# An antibody Fv against the C-1027 apoprotein

The starting design is an antibody Fv modelled against strands and adjoining loops of the antitumor antibiotic C-1027 apoprotein from Streptomyces globisporus.

Target: APAFSVSPASGLSDGQSVSVSVSGAAAGETYYIAQCAPVGGQDACNPATATSFTTDASGAASFSFVVRKSYTGSTPEGTPVGSVDCATAACNLGAGNSGLDLGHVALTFG

Starting design: VH: QVQLQESGPGLVKPSQTLSLTCSFSGFPLITAMLAVGWIRQPSGKGLEWLAHILGDDNKNYNPSLKSRLTISKDTSKNQVSLKITSVTAADTAVYFCAREITKYGYIDSWGQGTLVTVSS VL: DIQMTQSTSSLSASVGDRVTITCRASQSISDKLNWYQQKPGKAVKLLIYWASNLQSGVPSRFSGSGSGTDYTLTISSLQQEDFATYFCQQDLNNLITFGQGTKLEIK

Predicted structure:
């Protein structure tokens, strides 16, 4: 089964780099990773920090990701949602692609 | 409004390299949440996806054609380009560029298509 | 590779008919199945995403259903503007594949 972890995931500061580790995913496969929050019934993601990664031959990847305490949000389709503040919105870091959901990790700041 | 427009050579001789450009507007291609890709359709036939490039410059190719394909983007010009080497008559098709929503795996906007004929 | 099969390449129907178009995946795609409409001279249009979600601006006579490997697109009362070719699509493993298409023609 795939595993997706983020460390640290709490006590975060704006602009902090966190460590992301993936295992058990499809080998040599491209996934996206993005910071998102539900805002007004919409999936409000940070397009500025969203990135993709490709797993190795064993289905693993390890890399750094920069988290933001606040960001200008949009839906995955690019529809503006406005300012997202992770002090009030339930922010997470999520990864996957259409073939495999790697999961979400809640992010808490301060 | 999202708009995409293809441009290409119209006619290409066998063994040459086919070069296509997609010019798009209404969004910048700067985020991994979006991709622009290429799909082709030979006359009277189905659709064949060729490649896409994400806003963070990651690329994926149709494995059956990968050795002949190169996709690239110019973010400042809002353009995505595709090259297909060593073309044959089998590469005759209408070529579409399209915007893909990475999270959901669907195509939400297509260009009108440009016909490329490979003929001596 | 996940192969998408639309076993019917051409279908004849009359205005007002209920039409069902089918699509089969070579393995389960977890409802990640999209439907497109193609008309000559027009941009291809997304109709249904993730098996059953109607895209904004698409008439409610269009609906989608299915799960696992078997999916359908239904037009509840066919209109003149609905004569077109319909494609299903999936993108598991970052490889987009389409069904062969079903051309819906006037009977």
């Amino acid at each position: 089964a795939p595993a997706f972890s983020v460390s640290p995931a709490s006590g975060l500061s704006d602009g902090q780099s966190v460590s992301v580790s993936v295992s058990g995913a499809a080998a040599g496969e491209t996934y996206y990773i993005a910071q998102c929050a539900p805002v007004g019934g919409q999936d409000a993601c940070n397009p500025a920090t969203a990135t993709s990664f490709t797993t190795d031959a064993s289905g693993a990847a390890s890399f750094s990701f920069v988290v933001r305490k606040s960001y200008t949000g949009s839906t995955p389709e690019g529809t503006p949602v406005g300012s997202v503040d992770c002090a009030t919105a339930a922010c997470n870091l999520g990864a996957g692609n259409s073939g495999l959901d790697l999961g979400h990790v809640a992010l808490t700041f301060g | 409004q999202v708009q995409l427009q293809e441009s290409g050579p119209g006619l290409v001789k066998p063994s040459q390299t086919l070069s296509l450009t997609c010019s798009f507007s209404g969004f910048p291609l700067i985020t991994a949440m979006l991709a622009v890709g290429w799909i082709r359709q030979p006359s009277g036939k189905g659709l064949e996806w060729l490649a896409h490039i994400l806003g963070d410059d990651n690329k994926n190719y149709n494995p059956s054609l990968k050795s002949r394909l190169t996709i690239s983007k110019d973010t400042s010009k809002n353009q995505v380009s595709l090259k297909i080497t060593s073309v044959t008559a089998a590469d005759t098709a209408v070529y579409f560029c399209a915007r893909e929503i990475t999270k959901y795996g669907y195509i939400d906007s297509w260009g009108q298509g440009t016909l490329v004929t490979v003929s001596s | 590779d996940i192969q998408m099969t639309q076993s019917t390449s051409s279908l004849s129907a009359s205005v007002g008919d209920r039409v069902t178009i089918t699509c089969r995946a070579s393995q389960s795609i977890s409802d990640k199945l999209n439907w497109y409409q193609q008309k000559p001279g027009k941009a291809v249009k997304l109709l249904i995403y993730w098996a059953s979600n109607l895209q904004s601006g698409v008439p409610s006579r269009f609906s989608g259903s299915g799960s696992g490997t078997d999916y359908t697109l239904t037009i509840s009362s066919l209109q003149q503007e609905d004569f077109a070719t319909y494609f299903c699509q999936q993108d598991l493993n970052n490889l987009i594949t389409f069904g062969q298409g079903t051309k819906l023609e006037i009977k």

HC and LC denote the binder's heavy and light chains, each numbered sequentially. In CDR-H1, HC T31, A32 and M33 rest against a patch including target C45, P47, T51 and S52. CDR-H2 hydrogen-bonds to target T30, T51 and S52. CDR-H3 covers target Y32, P76 and E77, with a salt bridge from HC K103 to target D43, while CDR-L3 reaches target E29, T30, S98 and G99.

All structures and outcomes here are computed predictions, untested by experiment.

## Variant 1: HC T31S

Q: What does HC T31S do in CDR-H1?

A: Predicted affinity rises sharply, making this the current lead. Serine still packs against target P47 but loses the hydrogen bond to its backbone. HC A32 gains a backbone hydrogen bond with target A50, HC L34 meets target E77, and LC W50 meets target S98, though some packing on target P47 and P76 disappears. Removing threonine's methyl group may let the loop settle differently.

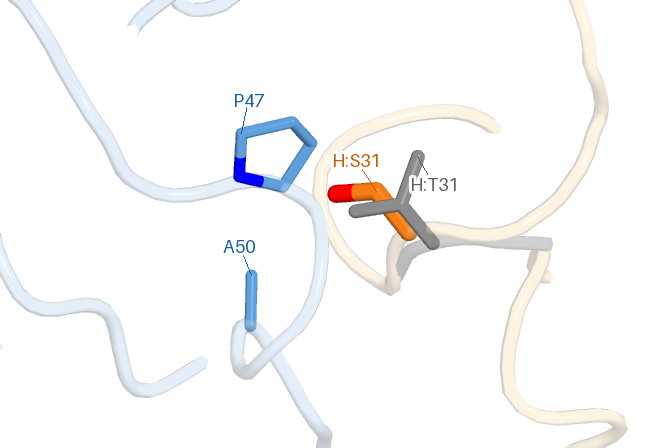
HC T31S beside target P47 and A50, with the old side chain gray, the new one orange and target residues blue. The close-ups each come from a single predicted structure, whose polar contacts are dashed; some don't hold up in repeat predictions, and the text doesn't count them.

## Variant 2: HC L54W, LC D91A, LC L95P

Q: How does HC L54W in CDR-H2 fare with LC D91A and L95P in CDR-L3?

A: A slight predicted gain carries all three forward. Where leucine grazed target S52, tryptophan's broad ring covers target T30, Y31, Y32 and S52. LC A91 hydrogen-bonds to target S98 through its backbone, needing no carboxylate, and LC position 95 makes no lasting contact either way. The added packing is a plausible contributor, but no substitution is isolated.

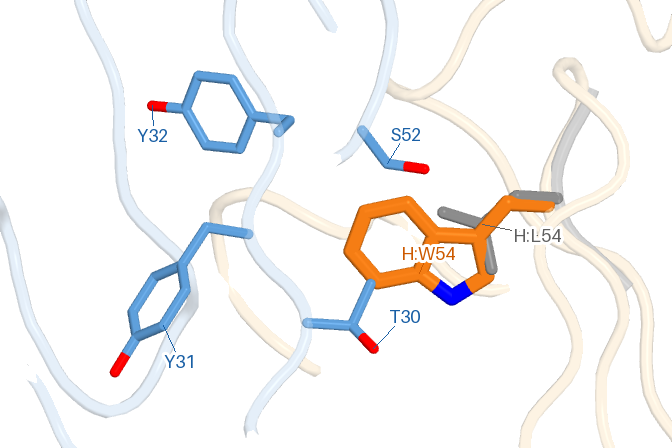
HC L54W with target T30, Y31, Y32 and S52.

## Variant 3: HC W54R, HC N60L, LC L92I

Q: What follows from HC W54R, HC N60L and LC L92I?

A: Predicted affinity probably falls, so the current lead stays. Arginine only skims the patch tryptophan covered, and leucine cannot keep HC N60's hydrogen bond to target T30. LC I92 largely gives up leucine's packing on target G99. Any of these could contribute.

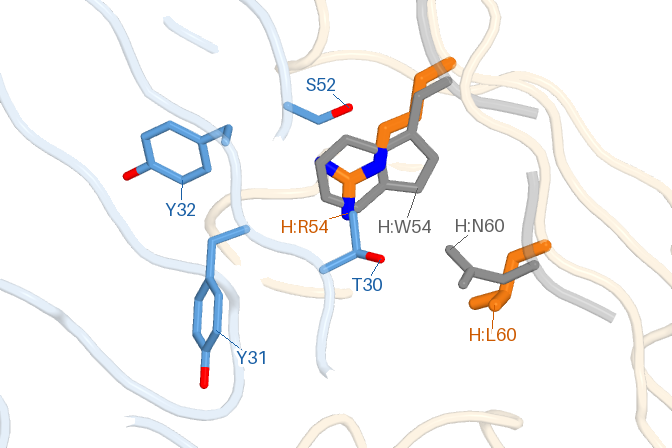
HC W54R and N60L with target T30, Y31, Y32 and S52.

## Variant 4: HC I107F, LC D31N, LC N93R, LC N94S

Q: What happens when HC I107F in CDR-H3 joins LC D31N, N93R and N94S?

A: The variant comes out ahead in the prediction and becomes the current lead. The contacts do not explain why. Before and after, HC position 107 and LC position 31 lack steady contact, while LC positions 93 and 94 merely brush target E29. A more positive light chain might suit this acidic target, but that is conjecture.

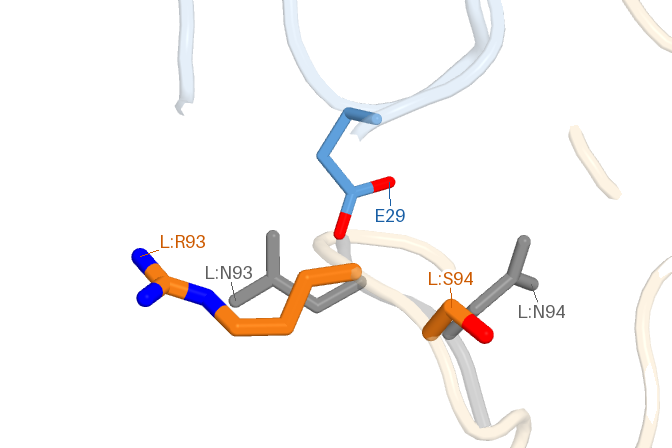
LC N93R and N94S near target E29.

## Variant 5: HC I101F

Q: How does HC I101F in CDR-H3 compare?

A: Predicted affinity is about unchanged, and isoleucine stays. The larger ring keeps the packing on target E77 and extends it to P76. However, HC M33 leaves target A34 and C45, and HC K103 loses its salt bridge, so gains and losses may cancel.

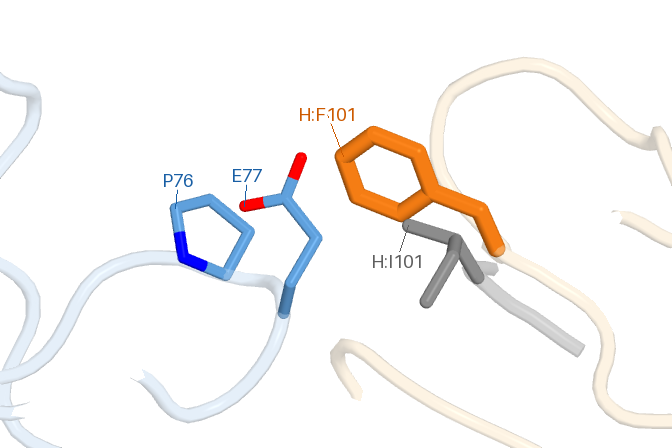
HC I101F with target P76 and E77.

## Variant 6: HC F107L, LC L92I, LC S94N

Q: What is the effect of HC F107L, LC L92I and LC S94N?

A: The prediction is roughly level, and none is kept. LC I92 again loosens contact with target G99, LC position 94 still only brushes target E29, and HC position 107 remains without steady contact. These positions appear to tolerate conservative substitutions.

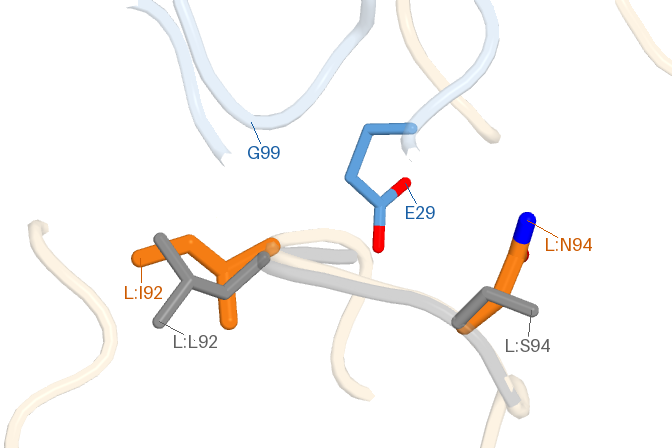
LC L92I and S94N with target E29 and G99.

## Variant 7: HC W54L, HC N58V, LC L92I

Q: Where do HC W54L, HC N58V and LC L92I leave the design?

A: It about ties in the prediction, so the current lead stands. Tryptophan's broad packing goes, valine cannot make HC N58's hydrogen bond to target S52, and contact with target G99 fades. The contacts do not explain why this costs so little, which cautions against crediting variant 2 to tryptophan alone.

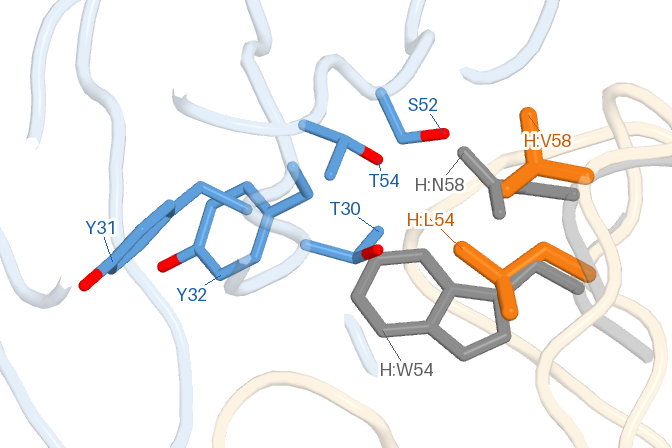
HC W54L and N58V with target T30, Y32, S52 and T54.

## Variant 8: HC L34M, HC N58I, HC K103R, LC P95H

Q: What comes of HC L34M, N58I and K103R together with LC P95H?

A: There is a slight predicted loss, and the set is dropped. HC M34 keeps the packing on target E77. HC R103 retains lysine's contacts and adds a hydrogen bond to target Y32, while LC H95 makes no lasting contact. HC I58 trades the hydrogen bond to target S52 for packing on T30, and HC M33 shifts from target A34 and C45 to A50. Either change might be responsible.

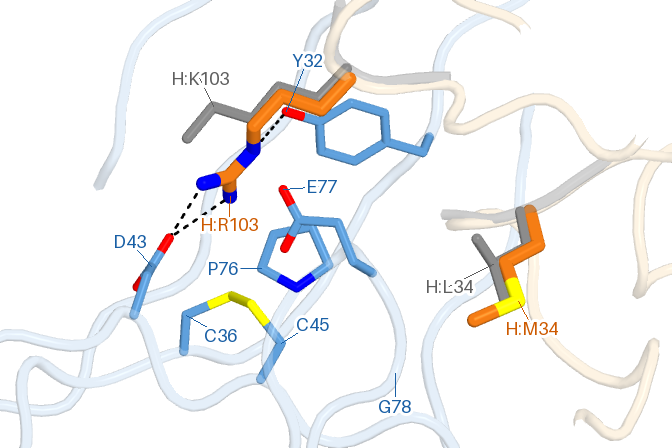
HC K103R and L34M with target Y32, D43, P76 and E77.

## Variant 9: HC W54L, HC N58I, LC R93N, LC S94N

Q: How do HC W54L and N58I fare alongside LC R93N and S94N?

A: They are expected to hurt and are not adopted. HC L54 and I58 only graze target T30 and S52, giving up ring packing and a hydrogen bond, and HC D56 stops packing on target S52. LC position 93 loses its faint touch on target E29. Variant 7 tolerates similar CDR-H2 losses, so these alone are an incomplete explanation.

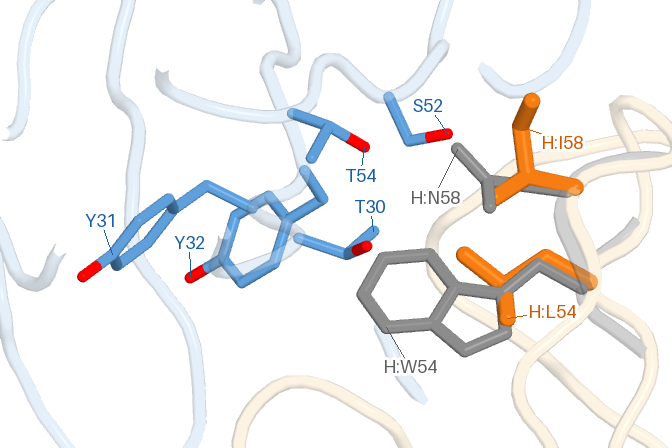
HC W54L and N58I with target T30, Y32, S52 and T54.

## Variant 10: HC S31Y, HC N60S, HC T102I

Q: What changes with HC S31Y, N60S and T102I?

A: Predicted affinity hardly moves, leaving the current lead in place. Tyrosine reaches beyond target P47 to A50, T75, P76 and G78, hydrogen-bonding to the T75 backbone. Perhaps offsetting this, HC A32 loses its backbone bond with target A50 and its packing on S52. HC S60 loses a marginal contact with target T30, and HC I102 preserves the backbone bond with target S98.

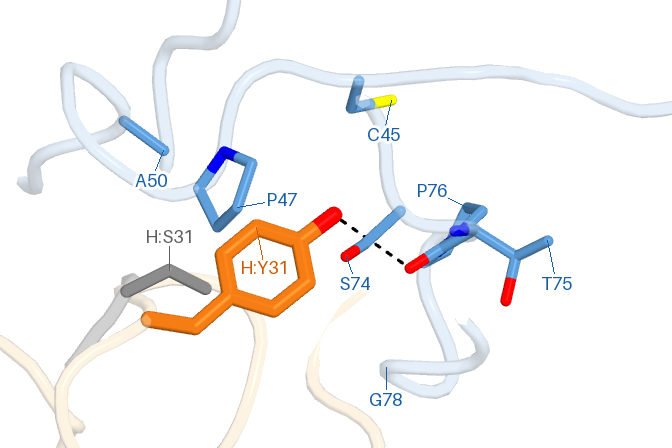
HC S31Y with target P47, A50, T75, P76 and G78.

## Variant 11: HC A32D

Q: What does HC A32D do in CDR-H1?

A: Predicted affinity falls steeply, and alanine stays. Aspartate adds hydrogen bonding to target S52 but loses the packing on target Y32 and the backbone bond with A50. Neighbouring HC M33 leaves target A34 and C45. Since variant 10 tolerates losing that backbone bond, the likelier cause is forcing a larger, charged group into a snug site.

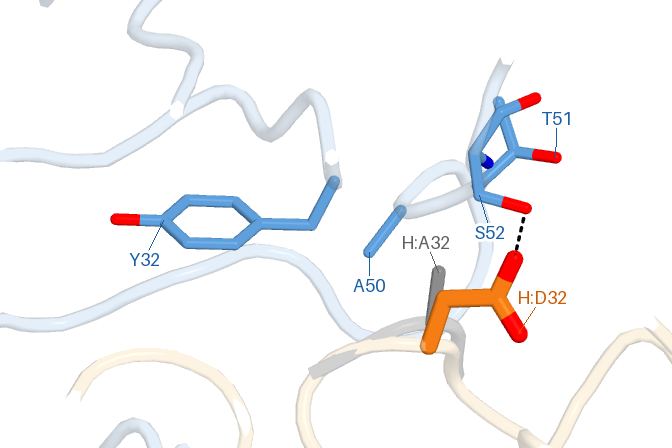
HC A32D with target Y32, A50, T51 and S52.

## Variant 12: HC W54L, LC R93N, LC S94N

Q: What if HC W54L, LC R93N and LC S94N restore their starting residues?

A: The prediction shows little difference, and the current lead remains. Leucine again only skims target T30 and S52, and both LC positions still brush target E29. Variant 9 differs only by HC N58I, which implicates isoleucine in that predicted loss. Because valine is tolerated there, bulk may matter more than the missing hydrogen bond.

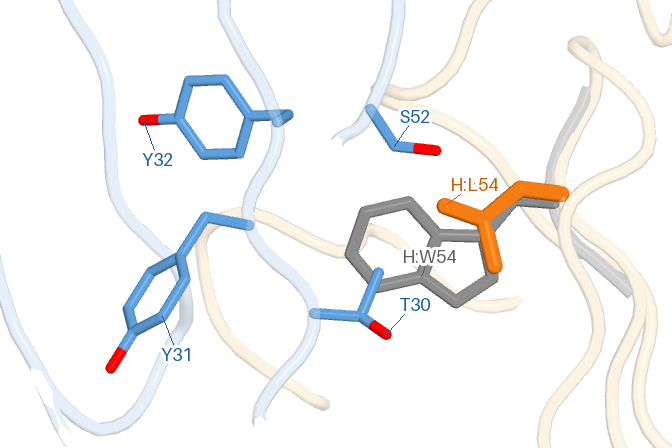
HC W54L with target T30, Y31, Y32 and S52.

## Variant 13: HC A32G, HC W54L, HC F107I, LC A91D

Q: How does the design respond to HC A32G, W54L and F107I with LC A91D?

A: It comes out far behind in the prediction and is set aside. The Fv cannot be placed reliably, so its new contacts are unknown. Glycine removes the methyl group lying against target Y32, T51 and S52 and may loosen CDR-H1. The other substitutions restore starting residues, making glycine a suspect, though it is not tested alone.

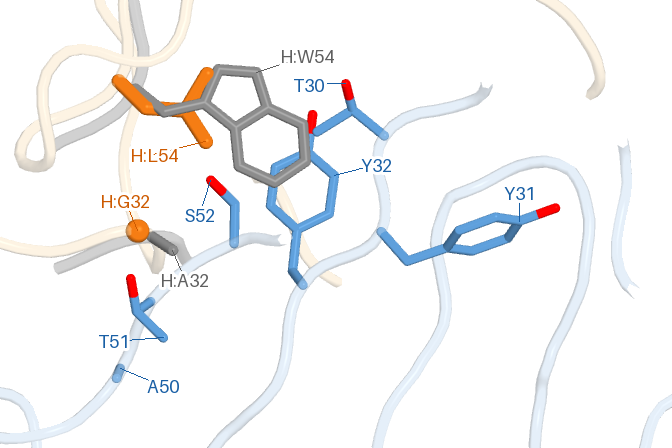
HC A32G and W54L with target T30, Y32, A50, T51 and S52.

## Variant 14: HC N58T

Q: What results from HC N58T in CDR-H2?

A: Predicted affinity holds about steady, and asparagine is retained. Threonine's hydroxyl can play the same polar role, and the hydrogen bond to target S52 persists. The HC K103 salt bridge to target D43 disappears, as in variant 5, suggesting it is dispensable.

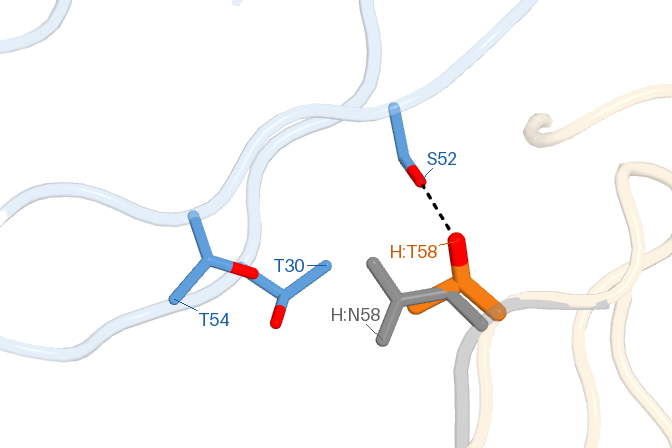
HC N58T with target T30, S52 and T54.

## The resulting design

Variant 4 is the best overall, far ahead of the start in predicted affinity. It carries HC T31S, L54W and I107F, plus LC D31N, D91A, N93R, N94S and L95P.

Final design: VH: QVQLQESGPGLVKPSQTLSLTCSFSGFPLISAMLAVGWIRQPSGKGLEWLAHIWGDDNKNYNPSLKSRLTISKDTSKNQVSLKITSVTAADTAVYFCAREITKYGYFDSWGQGTLVTVSS VL: DIQMTQSTSSLSASVGDRVTITCRASQSISNKLNWYQQKPGKAVKLLIYWASNLQSGVPSRFSGSGSGTDYTLTISSLQQEDFATYFCQQALRSPITFGQGTKLEIK

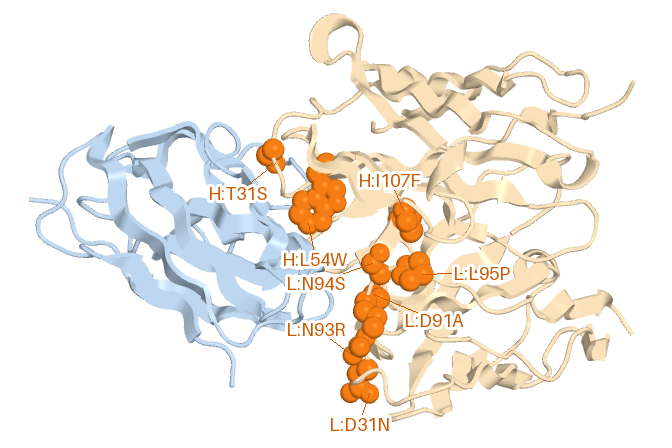
The final complex, with the target pale blue, the binder pale orange and side chains that differ from the start as orange spheres.

## What this target wants

The predictions most clearly favor small residues in CDR-H1: serine over threonine at HC position 31, beside target P47, and alanine at HC position 32, against target Y32, T51 and S52. Next to these, hydrophobic HC M33 and L34 pack on the target, though HC M33 is never varied.

CDR-H3 contacts target Y32, D43, P76 and E77, while the backbones of HC T102 and LC A91 hold target S98. HC position 54 accepts tryptophan or leucine, and HC position 58 accepts compact asparagine, threonine or valine.

The predictions argue strongly against aspartate at HC position 32 and, less directly, against glycine there, isoleucine at HC position 58 and possibly arginine at HC position 54. Larger aromatics at HC positions 31 and 101 add contacts but bring no predicted gain in the variants tried.